# Side-chain replacements in a nanobody against a carrier domain-containing protein

The nanobody covered a largely helical surface of its target, a carrier domain-containing protein. This surface comprised the N-terminal helix, the end of a central helix with its following loop, and the last helix with its tail. All structures and outcomes were computed, so each statement about binding is a prediction from a modelled interface and not a measurement.

Target sequence: MLIAADITALVHQEINALLAEAERPTHPTLTGSEFLHELGLNSLLLARLVIQLEMELGVDPFEEEYVISDVRTVGALSDAYVRTVEQLAATAV

Starting nanobody sequence: EVQLVESGGGVVQPGGSLRLSCAASGFNYFIGPMYWYRQAAGIERELIASIKYSGSAKYVDSVKGRFTISRDNSENTMYLQMNSLRAEDTGLYYCAATALPRLPDGGFTRKFYWGQGTLVTVSS

Computed backbone of the complex, before any changes:
Amino acid sequence: MLIAADITALVHQEINALLAEAERPTHPTLTGSEFLHELGLNSLLLARLVIQLEMELGVDPFEEEYVISDVRTVGALSDAYVRTVEQLAATAV
Amino acid sequence: EVQLVESGGGVVQPGGSLRLSCAASGFNYFIGPMYWYRQAAGIERELIASIKYSGSAKYVDSVKGRFTISRDNSENTMYLQMNSLRAEDTGLYYCAATALPRLPDGGFTRKFYWGQGTLVTVSS
Repeated sequence: MLIAADITALVHQEINALLAEAERPTHPTLTGSEFLHELGLNSLLLARLVIQLEMELGVDPFEEEYVISDVRTVGALSDAYVRTVEQLAATAV
Repeated sequence: EVQLVESGGGVVQPGGSLRLSCAASGFNYFIGPMYWYRQAAGIERELIASIKYSGSAKYVDSVKGRFTISRDNSENTMYLQMNSLRAEDTGLYYCAATALPRLPDGGFTRKFYWGQGTLVTVSS
């Protein structure tokens, strides 16, 4: 079972994996206050990140509840996933 | 290590129904998307249905309207309700899942796991 801290750590890991793949500087100590654009996550890389996280977690927070254009920081991104996973953890669908 | 165990296979007449289950077990992992595959004799294993953690499901055309995939996230269990079964549905049914086991160093790796299969025979 993943807890909120585990989901946050996964999001940080995938941000760095994507930056490394794109040959951009990585950030081993993300705190959540960082702006996604300033880390080098342009709109294409952010879209790729969302797709990768959906493949891994099987959730898409930006389908209904969250608007991706309103997500500007690492923490806002990870919180969207944390809240979505937590809402679904007790469900049978 | 993640283990996937299927159950619910058996022999049924054409037009009958069966409900398959797949229980995922293990520690320090997250089960993301889950899948049902089937393999008839002499044919490659084929994906027939998938379900995301959100409950969003997809099916191949040959089972649409007859099979329903579902999951219980609190139990890490997936189900396949098979209705209106036909002889061509005979085969070995496999559960599969994408999982995120937590490594001892605190990182994650993504792995795809298979169950051992449960046999479904549709014969008159």

Numbering ran sequentially along each chain, without an antibody scheme. In the starting model, binder F30 in CDR1 lay against target L2, L57 and V85, while CDR2 met the loop at target G58. In CDR3, binder R102 and F108 engaged the N-terminal helix, and framework residues R71 to S74 followed the target's tail. Each variant was built on and compared with the template, the best design up to that point.

## S54→Y

Replacing binder S54 in CDR2 with tyrosine gave a predicted loss. The serine had shared a backbone hydrogen bond with target G58. The variant could not be placed reliably, so the tyrosine's contacts were unknown, although a large ring may have been hard to accommodate where the two backbones met. The starting design remained the template.

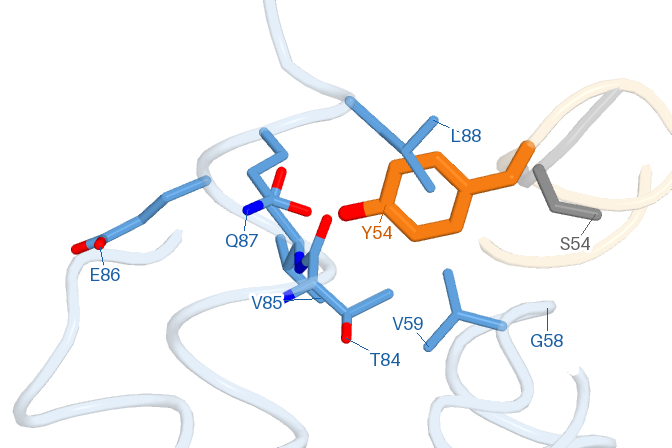
S54→Y laid onto the earlier design's pose near target G58, V59, V85 and L88, with the old side chain gray, the new one orange and target residues blue. Throughout, dashed lines are the polar contacts of just the one model drawn; the text counts only contacts that most of the models share.

## Y53→F

With Y53→F in CDR2, the modelled interface was essentially unchanged. Both rings rested against target G58, V59, V85, L88 and A89, and the backbone hydrogen bond to G58 persisted. This largely nonpolar patch appeared to depend little on the hydroxyl group. Tyrosine was retained.

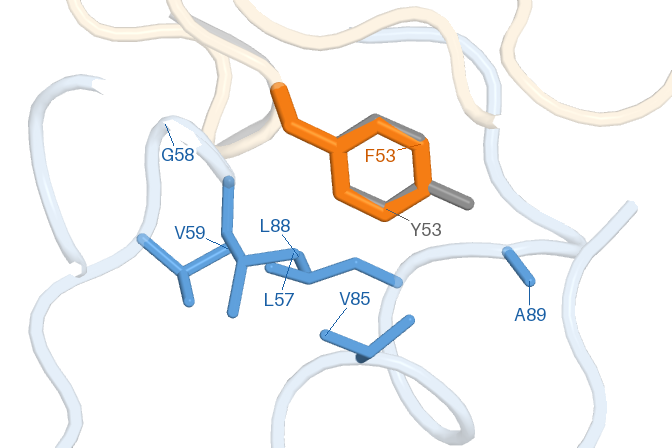
Y53→F beside target G58, V59, V85, L88 and A89.

## Y29→F

The modelled interface improved greatly with Y29→F in CDR1. Tyrosine had made a backbone hydrogen bond with target M1, whereas phenylalanine settled against target I3, D6 and I7. Removing the hydroxyl probably let the ring lie on this helix without burying a polar group. Binder F108 also exchanged packing against target L2 for Q13. This variant became the template.

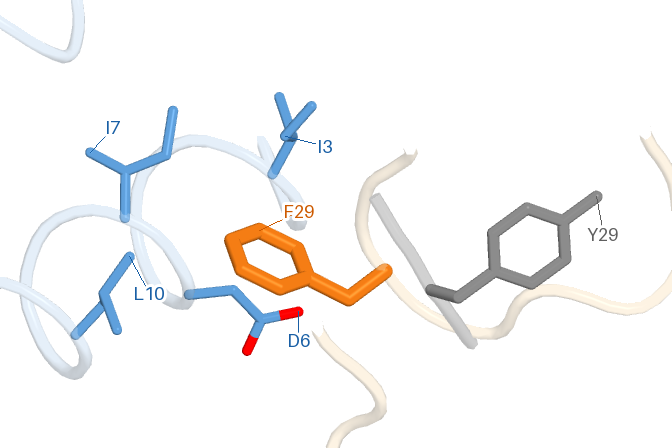
Y29→F with target I3, D6, I7 and L10.

## S54→G

A predicted loss followed S54→G in CDR2, and serine was kept. The backbone hydrogen bond with target G58 disappeared, leaving glycine only grazing target G58, V59, L88 and V93. Because glycine allows more backbone conformations, it may have loosened the turn that presented this bond.

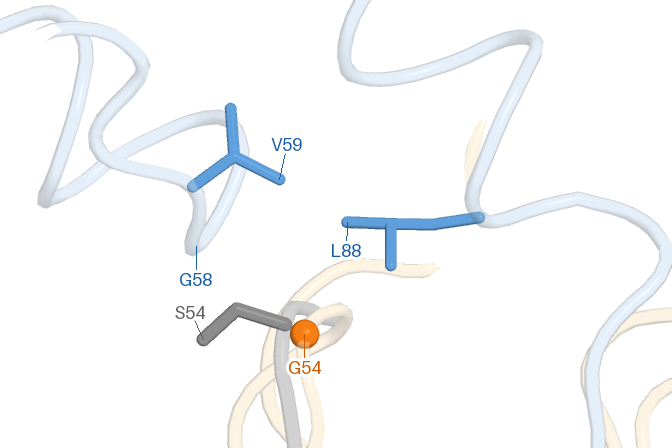
S54→G near target G58, V59 and L88.

## F30→Y and K52→E

When F30→Y in CDR1 was combined with K52→E in CDR2, the modelled interface deteriorated sharply. Binder F30 had contacted target I3, L57 and V85; tyrosine met L2 and L57 and hydrogen-bonded to the L57 backbone. At binder position 52, a salt bridge with target E54 gave way to two neighbouring negative charges. Binder F108 also gained packing against target L2 but lost it against A9 and Q13. Charge repulsion was a plausible cause of the deterioration, but neither replacement was tested alone. Both were dropped.

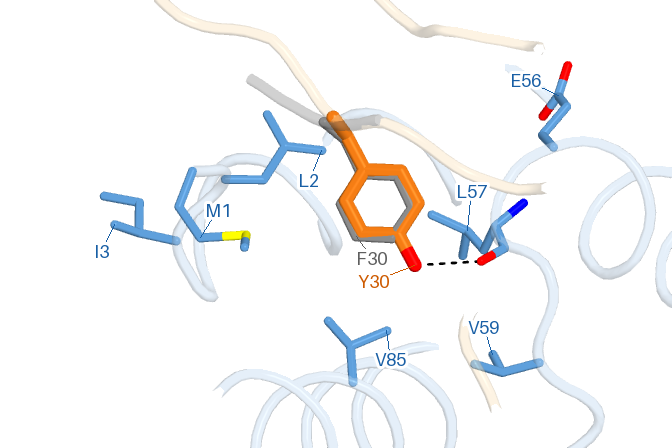
F30→Y among target L2, I3, L57 and V85.

## P101→V and G107→T

Together, P101→V and G107→T in CDR3 produced a predicted gain. Binder position 101 had no persistent target contact with either side chain, and position 107 only brushed target Q13 before and after. The contacts therefore did not explain the gain. Exchanging proline and glycine may have altered the loop's preferred shape, but the two effects could not be separated. Both replacements entered the template.

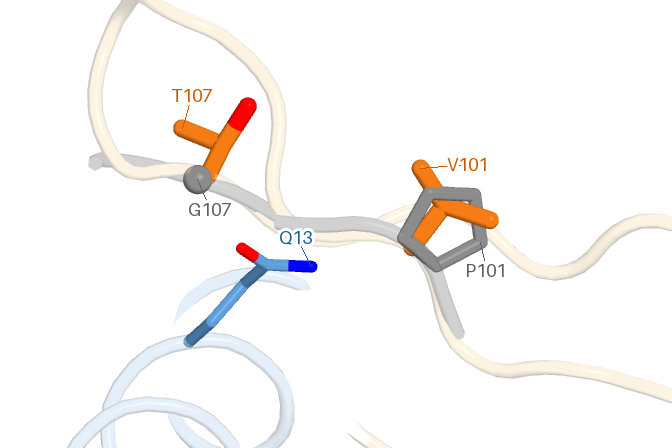
P101→V and G107→T, shown with target Q13.

## K111→R

K111→R in CDR3 made no appreciable difference to the prediction. Neither side chain engaged the target steadily, and the positive charge was conserved. The template kept lysine.

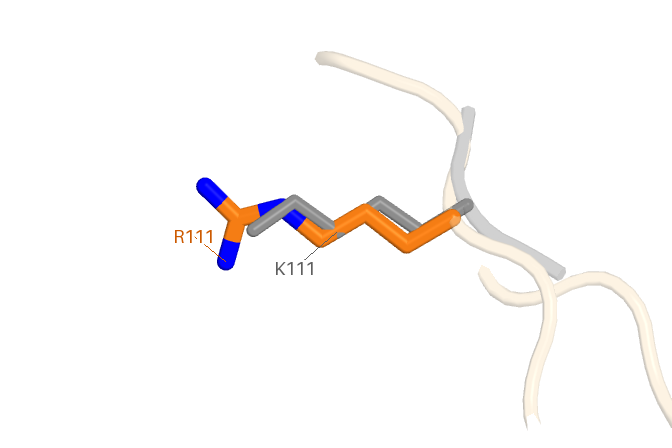
K111→R, with no target residue close enough to be drawn.

## F108→V

A large predicted loss accompanied F108→V in CDR3. Phenylalanine had spanned target D6, A9, L10 and Q13, along one face of the N-terminal helix. Valine preserved the backbone hydrogen bond to Q13 but packed only against L10. Its short, branched side chain apparently could not reach across successive helical turns, and it was not adopted.

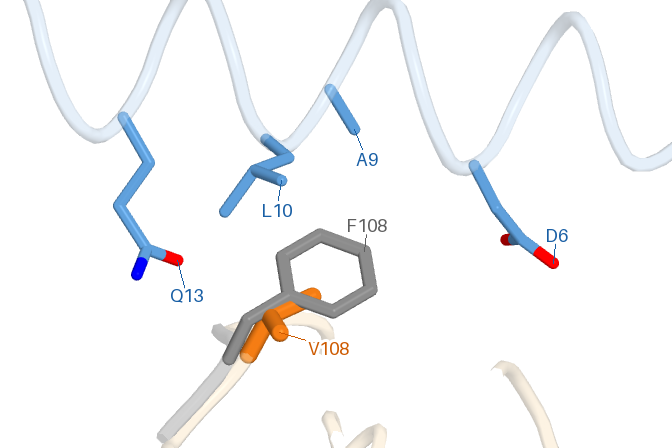
F108→V against target D6, A9, L10 and Q13.

## L100→F

The modelled interface deteriorated with L100→F in CDR3. Leucine had fitted among target L10, E56 and L57, whereas phenylalanine retained only E56. Binder F29 and F30 also lost contact with target I3, and binder R71 lost packing against target V93. The rigid ring may have fitted poorly between the helices and disturbed other parts of the interface. Leucine stayed.

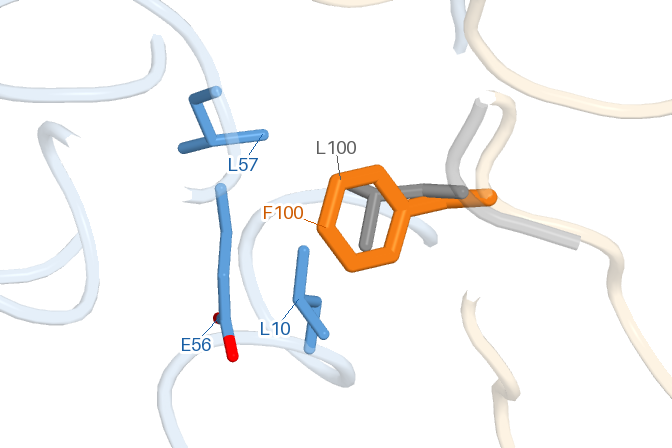
L100→F beside target L10, E56 and L57.

## F108→L

Leucine in place of binder F108 brought a predicted loss. It held target A9 and L10 and the backbone hydrogen bond to Q13, but gave up packing against D6 and Q13. Leucine covered more of the helix than valine had, and its loss was milder, suggesting that side-chain reach mattered here as well as hydrophobicity. The template kept phenylalanine.

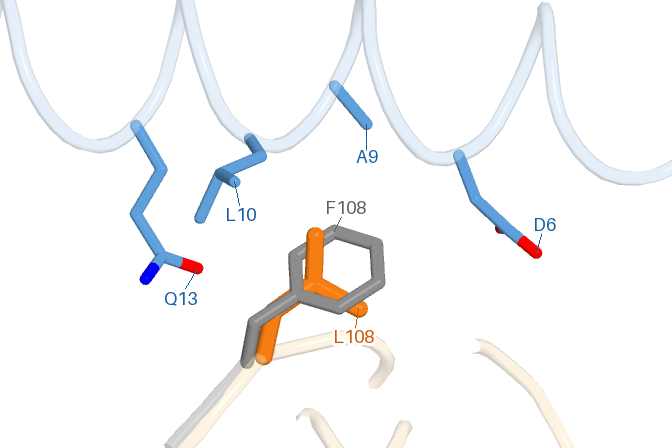
F108→L with target D6, A9, L10 and Q13.

## F29→S and F30→H

The CDR1 pair F29→S and F30→H resulted in a large predicted loss. In the template, binder F29 lay against target I3, D6, I7 and L10; serine made only a backbone hydrogen bond with target M1. Histidine at binder position 30 traded target I3 for L2, stayed on L57 and hydrogen-bonded to its backbone. Reduced nonpolar coverage of the helix was a likely cause, although each replacement's share was unresolved. Neither was carried forward.

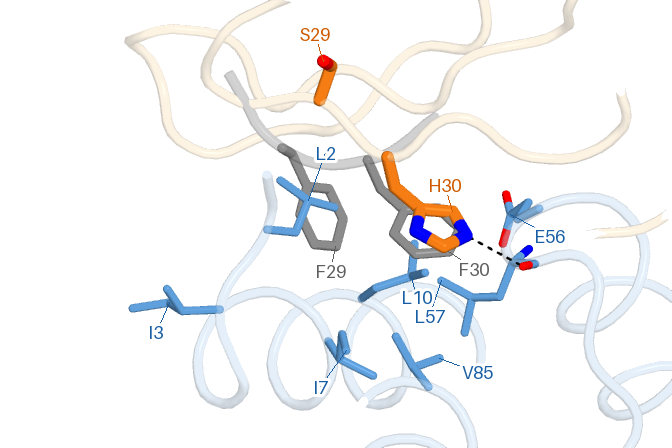
F29→S and F30→H near target L2, I3, I7, L10 and L57.

## I51→L and Y53→K

With I51→L and Y53→K in CDR2, the modelled interface deteriorated severely, and the template was left as it was. Binder I51 had made only glancing contact with target V93, while binder Y53 had covered target G58, V59, V85 and L88. No dependable pose emerged for the variant. Exchanging a ring for a charged side chain at a nonpolar patch could have been costly, but an effect of I51→L could not be excluded.

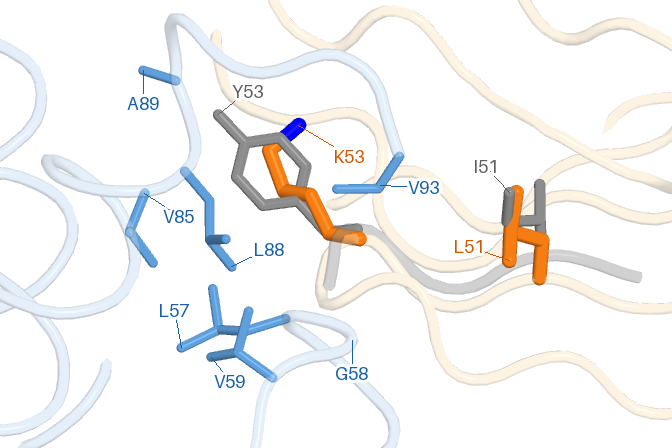
I51→L and Y53→K with target G58, V59, V85, L88 and V93.

## S54→M

S54→M in CDR2 led to a large predicted loss, and the pose shifted. The backbone hydrogen bond moved from target G58 to L57, and methionine lay against target L57, V59, V85 and L88. Binder F30 gained target L2, and binder K52 gained packing against target E54 and M55. However, binder F29 lost target I3 and I7, and binder F30 also lost I3. Accommodating the longer side chain seemed to pull CDR1 away from the helix, a cost that the new contacts did not offset. Serine was retained.

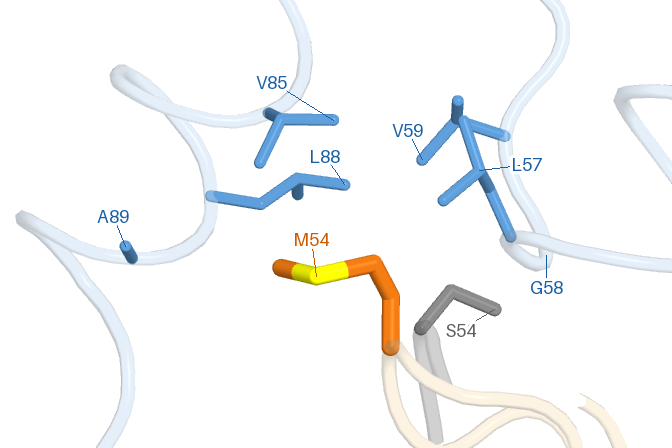
S54→M, with the old binder laid onto the new pose near target L57, G58, V59, V85 and L88.

## P33→A

The modelled interface improved with P33→A in CDR1. Proline had only skimmed target M55 and E56, and alanine had no lasting target contact. Elsewhere, binder Y53 gained a hydrogen bond to the backbone of target V85 and binder S54 gained packing against target V59, while binder F29 lost target I3. The benefit was probably indirect, perhaps because removing the proline ring let neighbouring CDR2 settle more closely. This variant became the template.

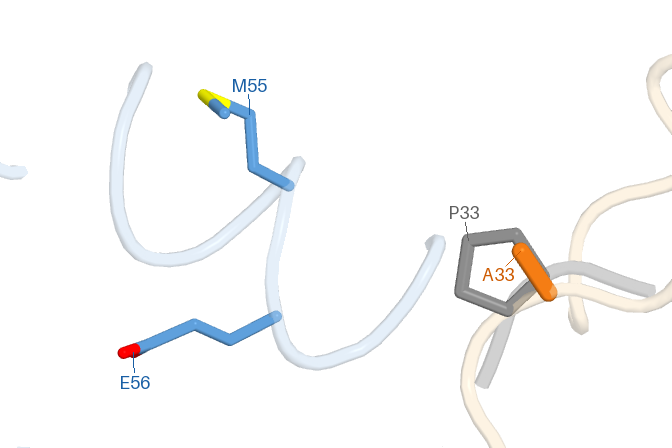
P33→A near target M55 and E56.

## S54→I

Isoleucine in place of binder S54 caused a large predicted loss and was not adopted. Serine had hydrogen-bonded to the backbone of target G58 and rested against target V59. The variant's placement was too uncertain to assign contacts. Taken with tyrosine, methionine and glycine, the result suggested a site suited to a small polar side chain.

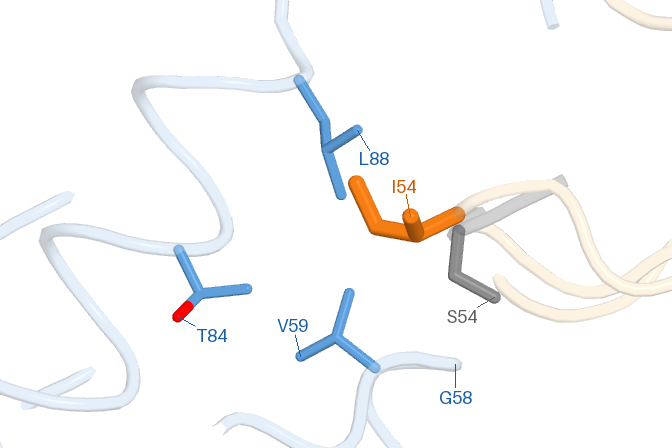
S54→I laid onto the earlier design's pose beside target G58, V59, T84 and L88.

## F30→H and K52→Y

The modelled interface held roughly steady with F30→H in CDR1 and K52→Y in CDR2. Histidine gave up target I3 and V85, contacted L2 and L57, and hydrogen-bonded to the L57 backbone. Tyrosine kept the lysine's packing against target E54 and G58 without the salt bridge. New backbone hydrogen bonds joined binder F29 to target L2 and binder Y53 to target G58, and binder L100 reached target L2. These additions may have balanced the lost contacts. The template was unchanged.

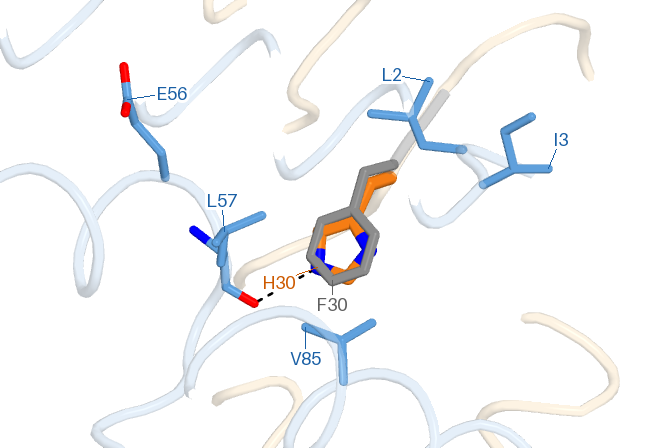
F30→H among target L2, I3, L57 and V85.

## F29→K and R110→K

Combining F29→K in CDR1 with R110→K in CDR3 gave a predicted loss. Binder F29 had rested on target D6 and I7, whereas lysine scarcely reached target M1. Binder position 110 contacted target E56 with either side chain. In addition, binder F30 moved from target I3 to L2, and binder Y53 lost its hydrogen bond to target V85. The contact changes pointed toward position 29, although the pairing prevented a firm assignment. Neither replacement was kept.

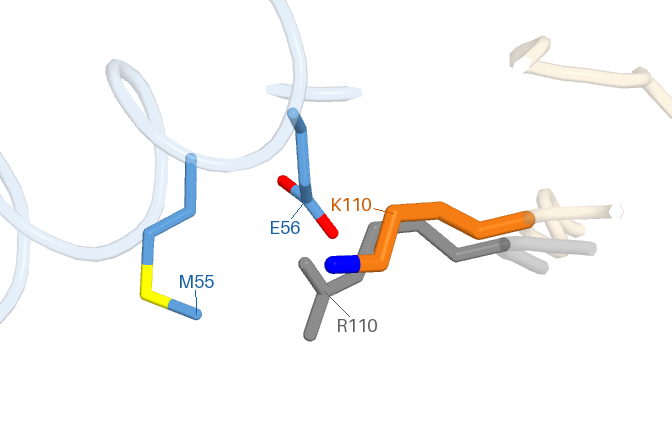
R110→K beside target M55 and E56.

## T107→R

T107→R in CDR3 was predicted to be about neutral. Both side chains made only marginal contact with target Q13, so the added length and charge apparently found no useful partner. Threonine remained.

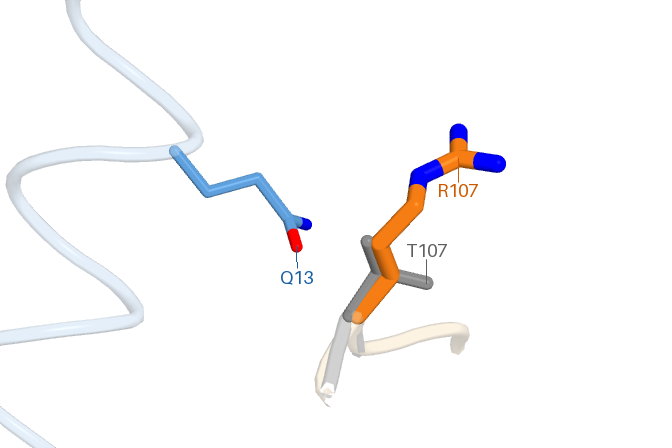
T107→R with target Q13.

## Final design and interface preferences

The best design carried Y29→F, P33→A, P101→V and G107→T. It showed a large predicted gain over the starting nanobody, and its interface was modelled with confidence.

Final nanobody sequence: EVQLVESGGGVVQPGGSLRLSCAASGFNFFIGAMYWYRQAAGIERELIASIKYSGSAKYVDSVKGRFTISRDNSENTMYLQMNSLRAEDTGLYYCAATALVRLPDGTFTRKFYWGQGTLVTVSS

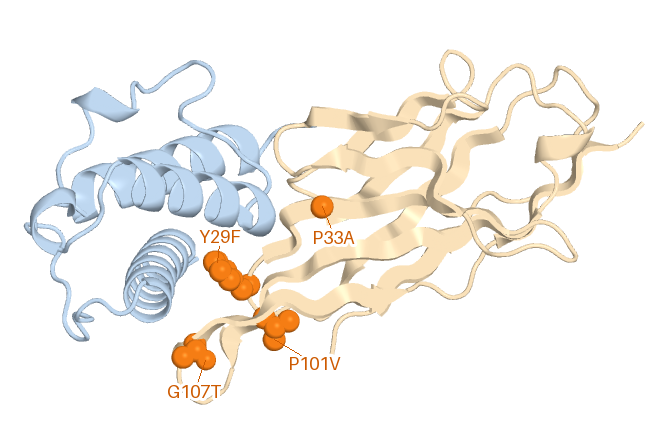
The whole final complex, with the target pale blue, the binder pale orange and side chains that differ from the start shown as orange spheres.

On the target's N-terminal helix, the predictions favored phenylalanine at binder positions 29 and 108, the first against target D6 and I7 and the second spanning D6 to Q13. Around the loop at target G58 and V59, they favored an aromatic ring at binder position 53 and serine at 54. Leucine was preferred to phenylalanine at binder position 100. Alanine at 33, and valine at 101 paired with threonine at 107, helped despite making little direct contact.

The final model also retained binder F30 against target I3, L57 and V85, and a salt bridge from binder K52 to target E54, although histidine and tyrosine together were tolerated at these positions. The salt bridge from binder R102 to target D6 and the framework contacts along the target's tail were present but never varied.

The predictions disfavored smaller aliphatic residues at binder position 108, glycine or bulky residues at 54, and tyrosine at 29. On the less direct evidence of paired replacements, they also disfavored serine or lysine at 29, lysine at 53, and a negative charge facing target E54.